# Engineering a minibinder against a FeoA family protein

The target is a FeoA family protein from Desulfovibrionaceae.

Target sequence: MSLHKTLSSVGSGQTAFVIAIDADNKAKIRLESMGIIPGIEVDVLNNASGPLIVSVGEGRIMVERRVAKRVLVA

Starting binder sequence: MSLKEKLKKAAERRIKKKDPDIYEEMLEYIDEYFNGEIDEAEAASAWLSAQSGGGGIDASKSKLSNEELLADMREKFEELLEEVEQ

Predicted complex (target, then binder):
Amino acid sequence: MSLHKTLSSVGSGQTAFVIAIDADNKAKIRLESMGIIPGIEVDVLNNASGPLIVSVGEGRIMVERRVAKRVLVA
Amino acid sequence: MSLKEKLKKAAERRIKKKDPDIYEEMLEYIDEYFNGEIDEAEAASAWLSAQSGGGGIDASKSKLSNEELLADMREKFEELLEEVEQ
Repeated sequence: MSLHKTLSSVGSGQTAFVIAIDADNKAKIRLESMGIIPGIEVDVLNNASGPLIVSVGEGRIMVERRVAKRVLVA
Repeated sequence: MSLKEKLKKAAERRIKKKDPDIYEEMLEYIDEYFNGEIDEAEAASAWLSAQSGGGGIDASKSKLSNEELLADMREKFEELLEEVEQ
């Protein structure tokens, strides 16, 4: 089990459990408003190129890679 | 004036008044793009998300597939560069 895993390292087709968002308050609030919060699962739909595309509940979110590096996951 | 400099001026005109912090982040994204550190889709995503607070884009209502979203992002960035070049 890898320590310091982030959403940006989760491969396409895989699921991640959000532990924490290690970002400034604006980015954190923005992610949370779209449903990316500690304690939920996200499905990574694409992590091959471009921004990450993730599924959270019924939502689909394109997350900048820079920001995904600040989302700690398991 | 280089394409990079023209894009930075466009960011100043369109983003800086709305949110100076996001404007400064956008300057970094532009540098990253021209340094080859991010691709067109990521650059376009950063540009579009900057218009609505940064960090990402809510694509929940889009009818495009994931592959179509990425292709659309690359196309939008090419269109932005063409617009800025003029």

All structures and outcomes here are computed from models of the binding interface, not measured.

## The binder's loop and neighboring helices

The first variant combines E42W, I57L, A59D and S60R. Binder Glu42 rests against target Gly50 and Arg65, while the three loop residues form backbone hydrogen bonds with a target strand at Arg60 and Met62. Predicted affinity falls sharply. No reliable pose emerges, so contacts cannot identify the cause.

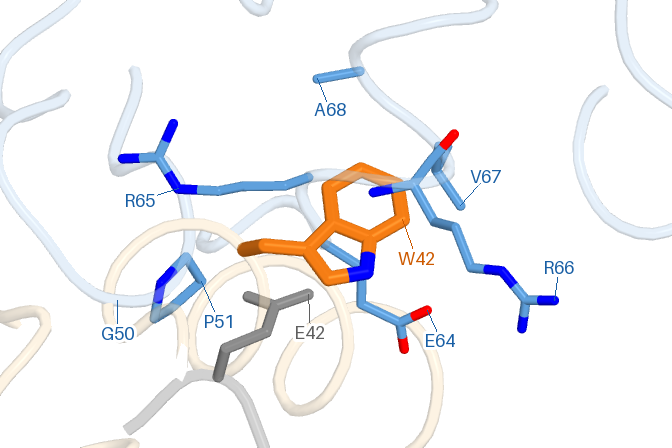
E42W, overlaid on the starting pose near target Gly50 and Arg65, with the old side chain gray, the new one orange and target residues blue. Only one of the repeated predictions is pictured each time, with dashes for its possible hydrogen bonds; the text counts only contacts that most of the models share.

N66E and L70F alter the binder's fourth helix, where Asn66 hydrogen-bonds to target Arg60 and Leu70 touches target Pro51 and Ile53. The pair ranks worse than the start. Phe70 additionally reaches target Asn46 and Met62, but Glu66 loses the hydrogen bond. A charge beside target Leu45 and Ile53, or the ring's bulk, may fit poorly.

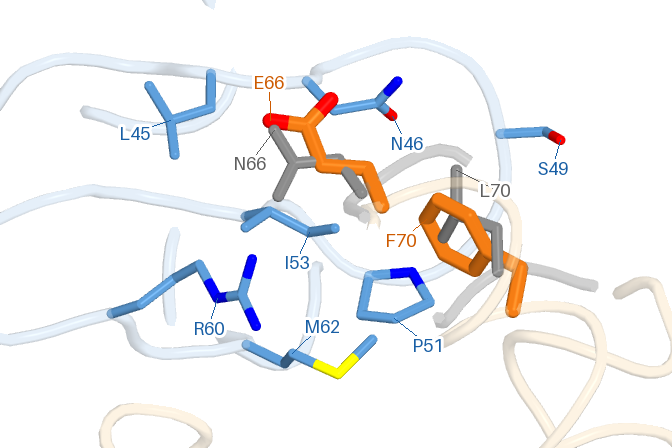
N66E and L70F beside target Leu45, Pro51, Ile53 and Arg60.

E25Q neutralizes a binder charge near target Asp24, and S45A removes a hydroxyl from a residue touching target Pro51. The predicted effect is positive, and this variant becomes the current lead. Gln25 only grazes the target, while Ala45 keeps the proline contact. A methyl group plausibly suits that nonpolar ring, although the mutations' contributions are not separated here.

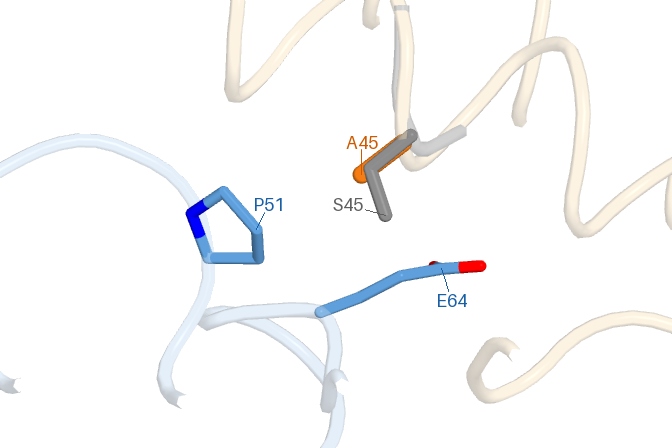
S45A beside target Pro51 and Glu64.

Next come S52Q and G55P, at binder residues whose backbones hydrogen-bond to target Arg30 and Glu64, respectively. Predicted affinity rises, and both are kept. Those bonds fade in this model, but Pro55 nestles against target Ala27, Arg30, Leu31 and Val67 and makes its own backbone bond to Arg30. Proline probably fills a hydrophobic patch while stiffening the glycine-rich loop.

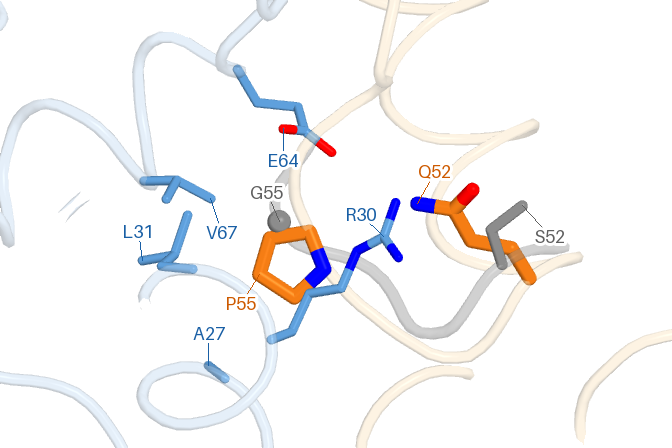
G55P and S52Q with target Ala27, Arg30, Leu31 and Val67.

L64F and N66L replace two binder residues that hydrogen-bond to target Arg60, Leu64 doing so through its backbone. The combination is computed to be unfavorable. Phe64 retains its bond, while Leu66 trades its own for contact with target Leu45. Binder Leu69 and Leu70 also lose contacts, suggesting disturbed packing along the helix.

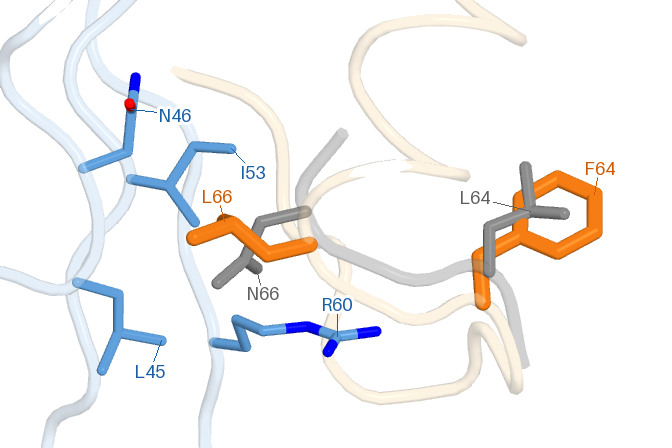
N66L and L64F near target Leu45, Ile53 and Arg60.

## Around target Arg30, Met62 and Glu64

A45G, S49V, G56A and L70E are tested together. Binder Ala45 and Leu70 touch target Pro51, binder Ser49 hydrogen-bonds to target Glu64, and the Gly56 backbone bonds to target Arg30 and Glu64. The variant ranks far worse. Val49 and Ala56 exchange hydrogen bonds for packing, while Gly45 and Glu70 largely lose touch with the target. Both polar and hydrophobic losses may contribute.

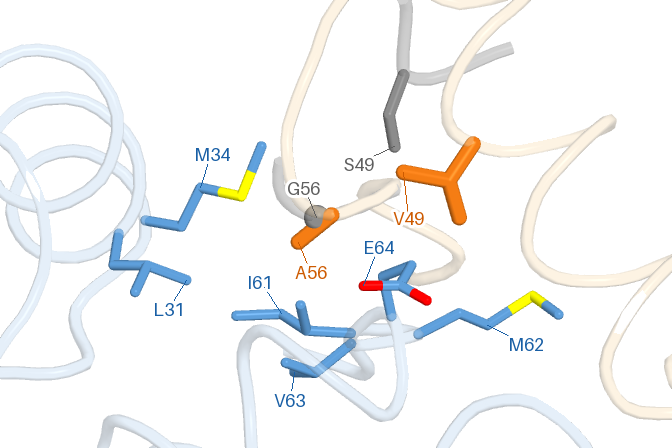
G56A and S49V near target Met34, Val63 and Glu64.

E42Y changes the binder residue lying against target Gly50, Pro51 and Arg65, while P55N replaces the proline on the hydrophobic patch. Predicted affinity drops steeply. Tyr42 adds contacts, including a hydrogen bond to the target Arg65 backbone, but Asn55 no longer reaches target Leu31 or Val67. Uncovering that patch is a likely cost, though the tyrosine's bulk could also matter.

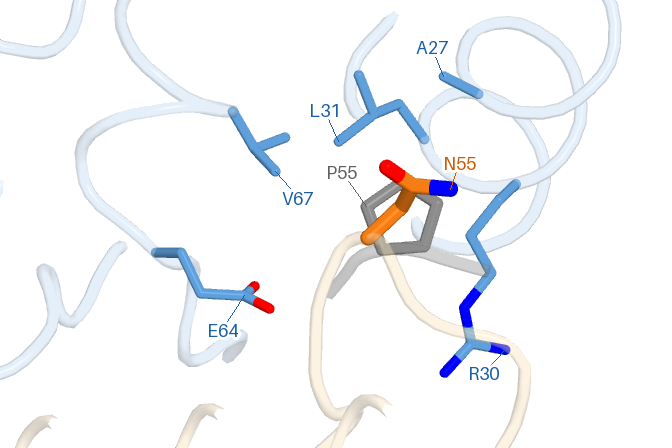
P55N beside target Ala27, Arg30, Leu31 and Val67.

Another variant carries Q25E, A41D, I57L and A59V. Binder Gln25 and Ala41 hardly meet the target, whereas Ile57 and Ala59 pair with the backbone of target Met62 and Arg60. The set is expected to help and becomes the current lead. With pairing intact, Leu57 adds packing against target Met62, and Val59 against target Arg60 and Ile61. Valine's preference for extended strands may contribute; Glu25 and Asp41 stay peripheral.

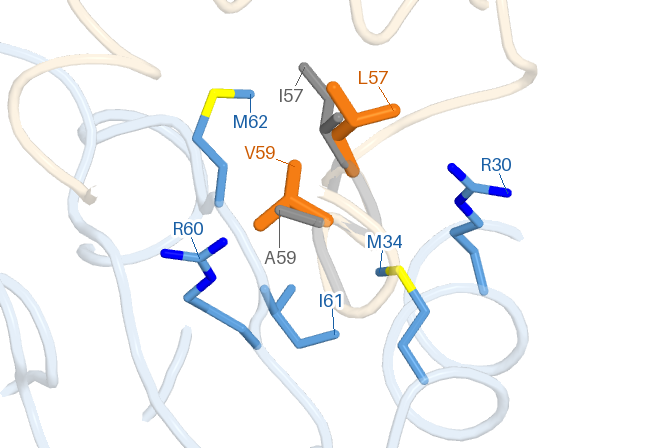
I57L and A59V along target Arg60, Ile61 and Met62.

E25Q is now paired with S62T. Binder Glu25 brushes target Arg66, and the Ser62 backbone hydrogen-bonds to target Arg60. Predicted affinity is essentially unchanged, so the current lead stays. Both contacts persist, as one might expect when neither depends much on the side chain.

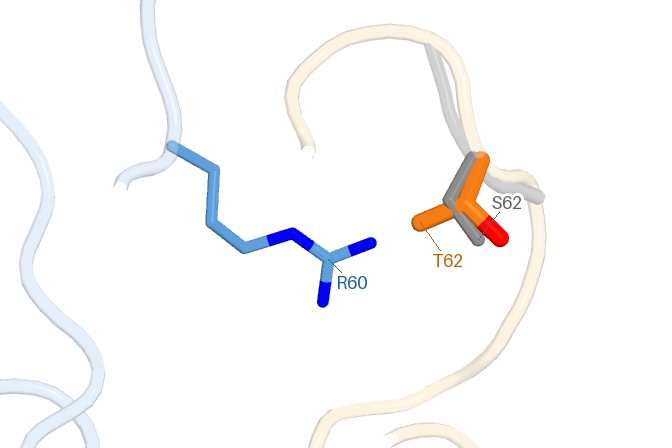
S62T beside target Arg60.

D21E lengthens a binder side chain that forms a salt bridge with target Lys26, and G54Q adds one where the loop skims target Arg30. The predicted effect is strongly negative. Glu21 keeps the bridge but approaches the like charge of target Asp24, while Gln54 makes only glancing contacts. Repulsion and lost glycine flexibility are both plausible causes.

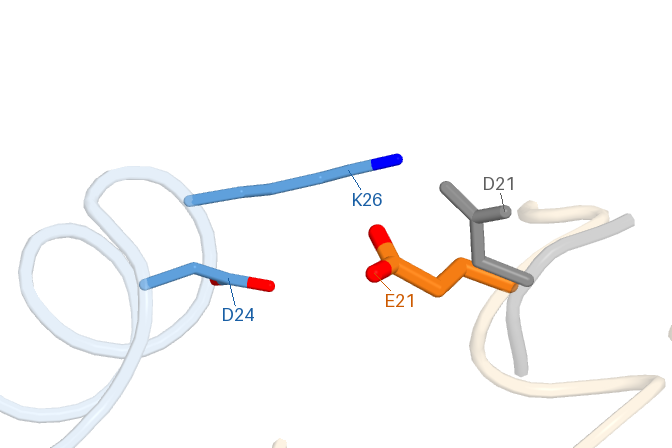
D21E near target Asp24 and Lys26.

## Along the target strand from Gly59 to Met62

G54D and S60W change the same lightly engaged glycine and binder Ser60, which sits against target Gly59 and bonds to the target Arg60 backbone through both backbone and hydroxyl. This is computed to be highly unfavorable. Asp54 finds no lasting partner, and Trp60 loses the serine's bonds. Tryptophan is probably too large here, though replacing the glycine may also hurt.

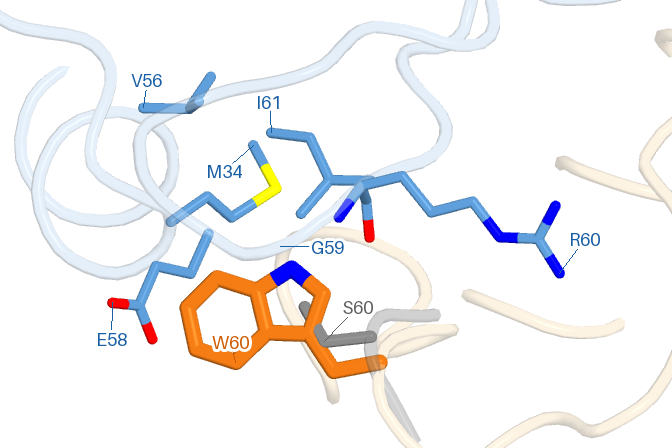
S60W near target Glu58, Gly59 and Arg60.

L57F and S60D alter binder residues paired with target Met62 and Arg60, respectively. The variant ranks far below the current lead. Its placement is too uncertain to read contacts from, but a bulky ring or a new charge could disrupt strand pairing.

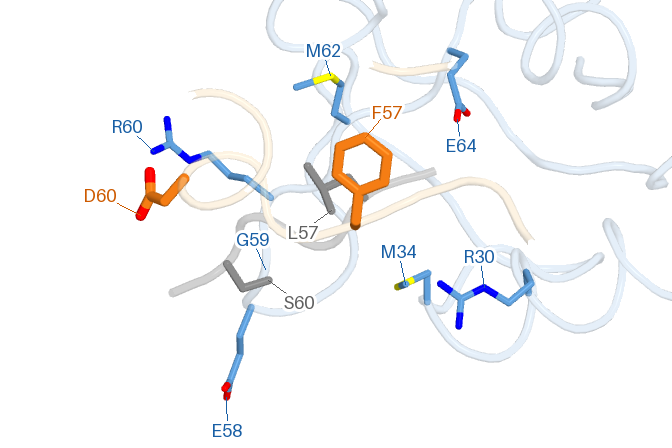
L57F and S60D with target Glu58, Gly59, Arg60 and Met62.

M26Y, V59S, S65T and M73F come as a group. Binder Val59 contacts target Arg60 and Ile61, Met73 touches target Met62, and the other two positions contribute little or no contact. Predicted affinity falls. Phe73 still meets target Met62, while Ser59 keeps the backbone pairing but loses valine's packing, the likeliest visible cause.

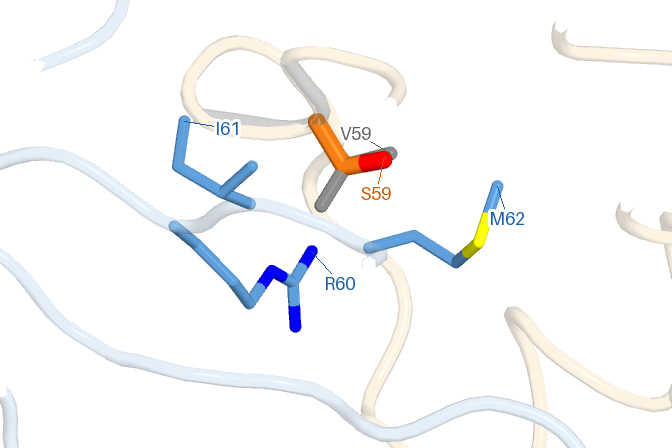
V59S along target Arg60, Ile61 and Met62.

A further variant combines D39P, Q51L, L57I and N66F. Binder Asp39 and Asn66 hydrogen-bond to target Ser49 and Arg60, respectively, Leu57 lies on target Met62, and Gln51 has no stable partner. The predicted effect is neutral, and the mutations are not kept. Ile57 preserves leucine's contacts. Both hydrogen bonds disappear, but Phe66 covers target Asn46 and Ile53, which may compensate.

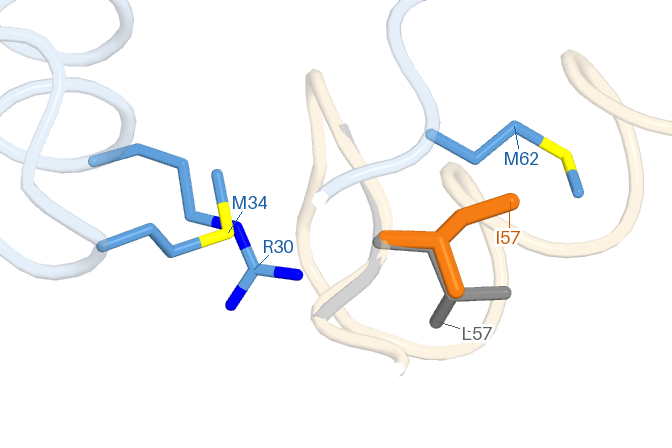
L57I near target Arg30, Met34 and Met62.

E25L replaces the binder glutamate grazing target Arg66, and S60A removes the hydroxyl bonded to the target Arg60 backbone. Together they are expected to hurt. Leu25 now rests on target Arg66, and Ala60 retains backbone pairing, so the missing hydroxyl bond is a reasonable explanation.

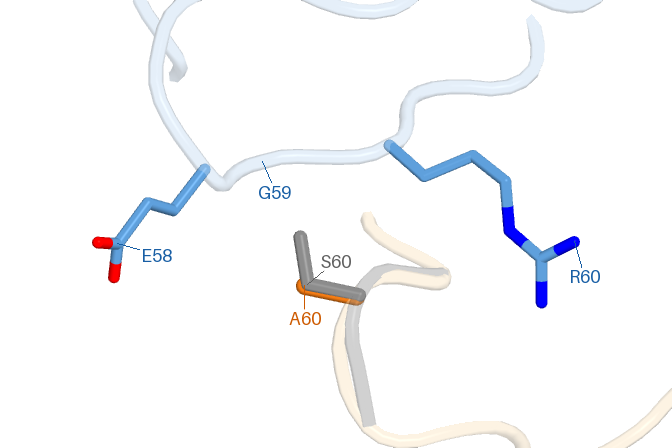
S60A beside target Glu58, Gly59 and Arg60.

E28S, D39N, G56V and V59G span the interface. Binder Glu28 forms a salt bridge with target Arg66, Asp39 bonds to target Ser49, Gly56 bonds to target Arg30 and Glu64, and Val59 lies against the target strand. Predicted affinity falls greatly. Asn39 bonds to the target Ser49 backbone, but Ser28 loses the salt bridge, Val56 the hydrogen bonds, and binder Gly59 the packing. These losses probably add up.

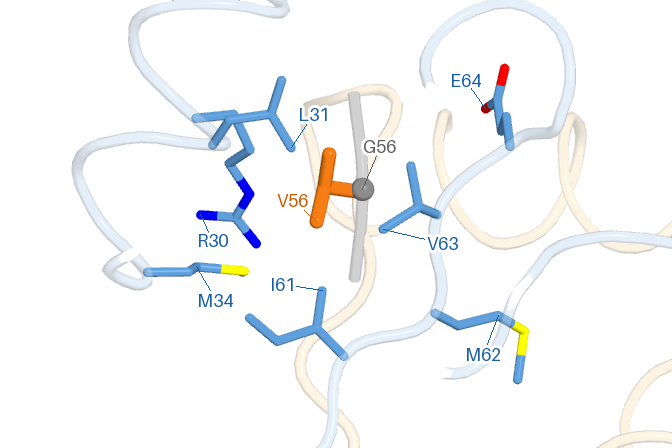
G56V among target Arg30, Ile61, Met62 and Glu64.

## The interface as a whole

The best design carries A41D, S45A, S52Q, G55P, I57L and A59V, with position 25 back at glutamate. It ranks far better than the start and has a confidently predicted interface.

Final binder sequence: MSLKEKLKKAAERRIKKKDPDIYEEMLEYIDEYFNGEIDEDEAAAAWLSAQQGGPGLDVSKSKLSNEELLADMREKFEELLEEVEQ

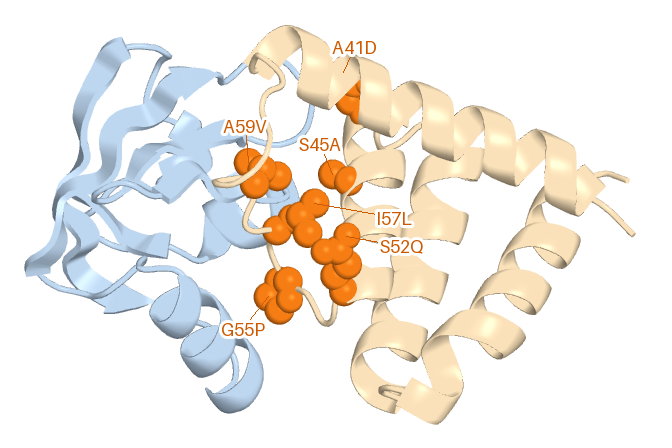
The final complex, with the target pale blue, the binder pale orange and side chains that differ from the start as orange spheres.

The predictions favor a binder loop that pairs with the target strand at Arg60 to Met62 and covers the patch around target Leu31 and Val67. That loop does best with proline at 55, glycine at 54 and 56, leucine or isoleucine at 57, valine at 59 and serine at 60. Because mutations are tested in groups, these individual preferences remain inferences.

On the binder's helices, the favored arrangement places nonpolar Ala45 and Leu70 against target Pro51, and Ser49 within hydrogen-bonding reach of target Glu64. Acidic residues meet the target's positive charges, with Asp19 and Asp21 facing target Lys26, and Glu28 and Glu32 facing target Arg66. Binder position 25 accepts glutamate or glutamine, and 66 appears to tolerate phenylalanine as well as asparagine.

The predictions argue against adding side chains at binder positions 54 and 56, giving up nonpolar packing at 55, 59 or 70, placing large aromatics at 42, or replacing the small, hydrogen-bonding serine at 60.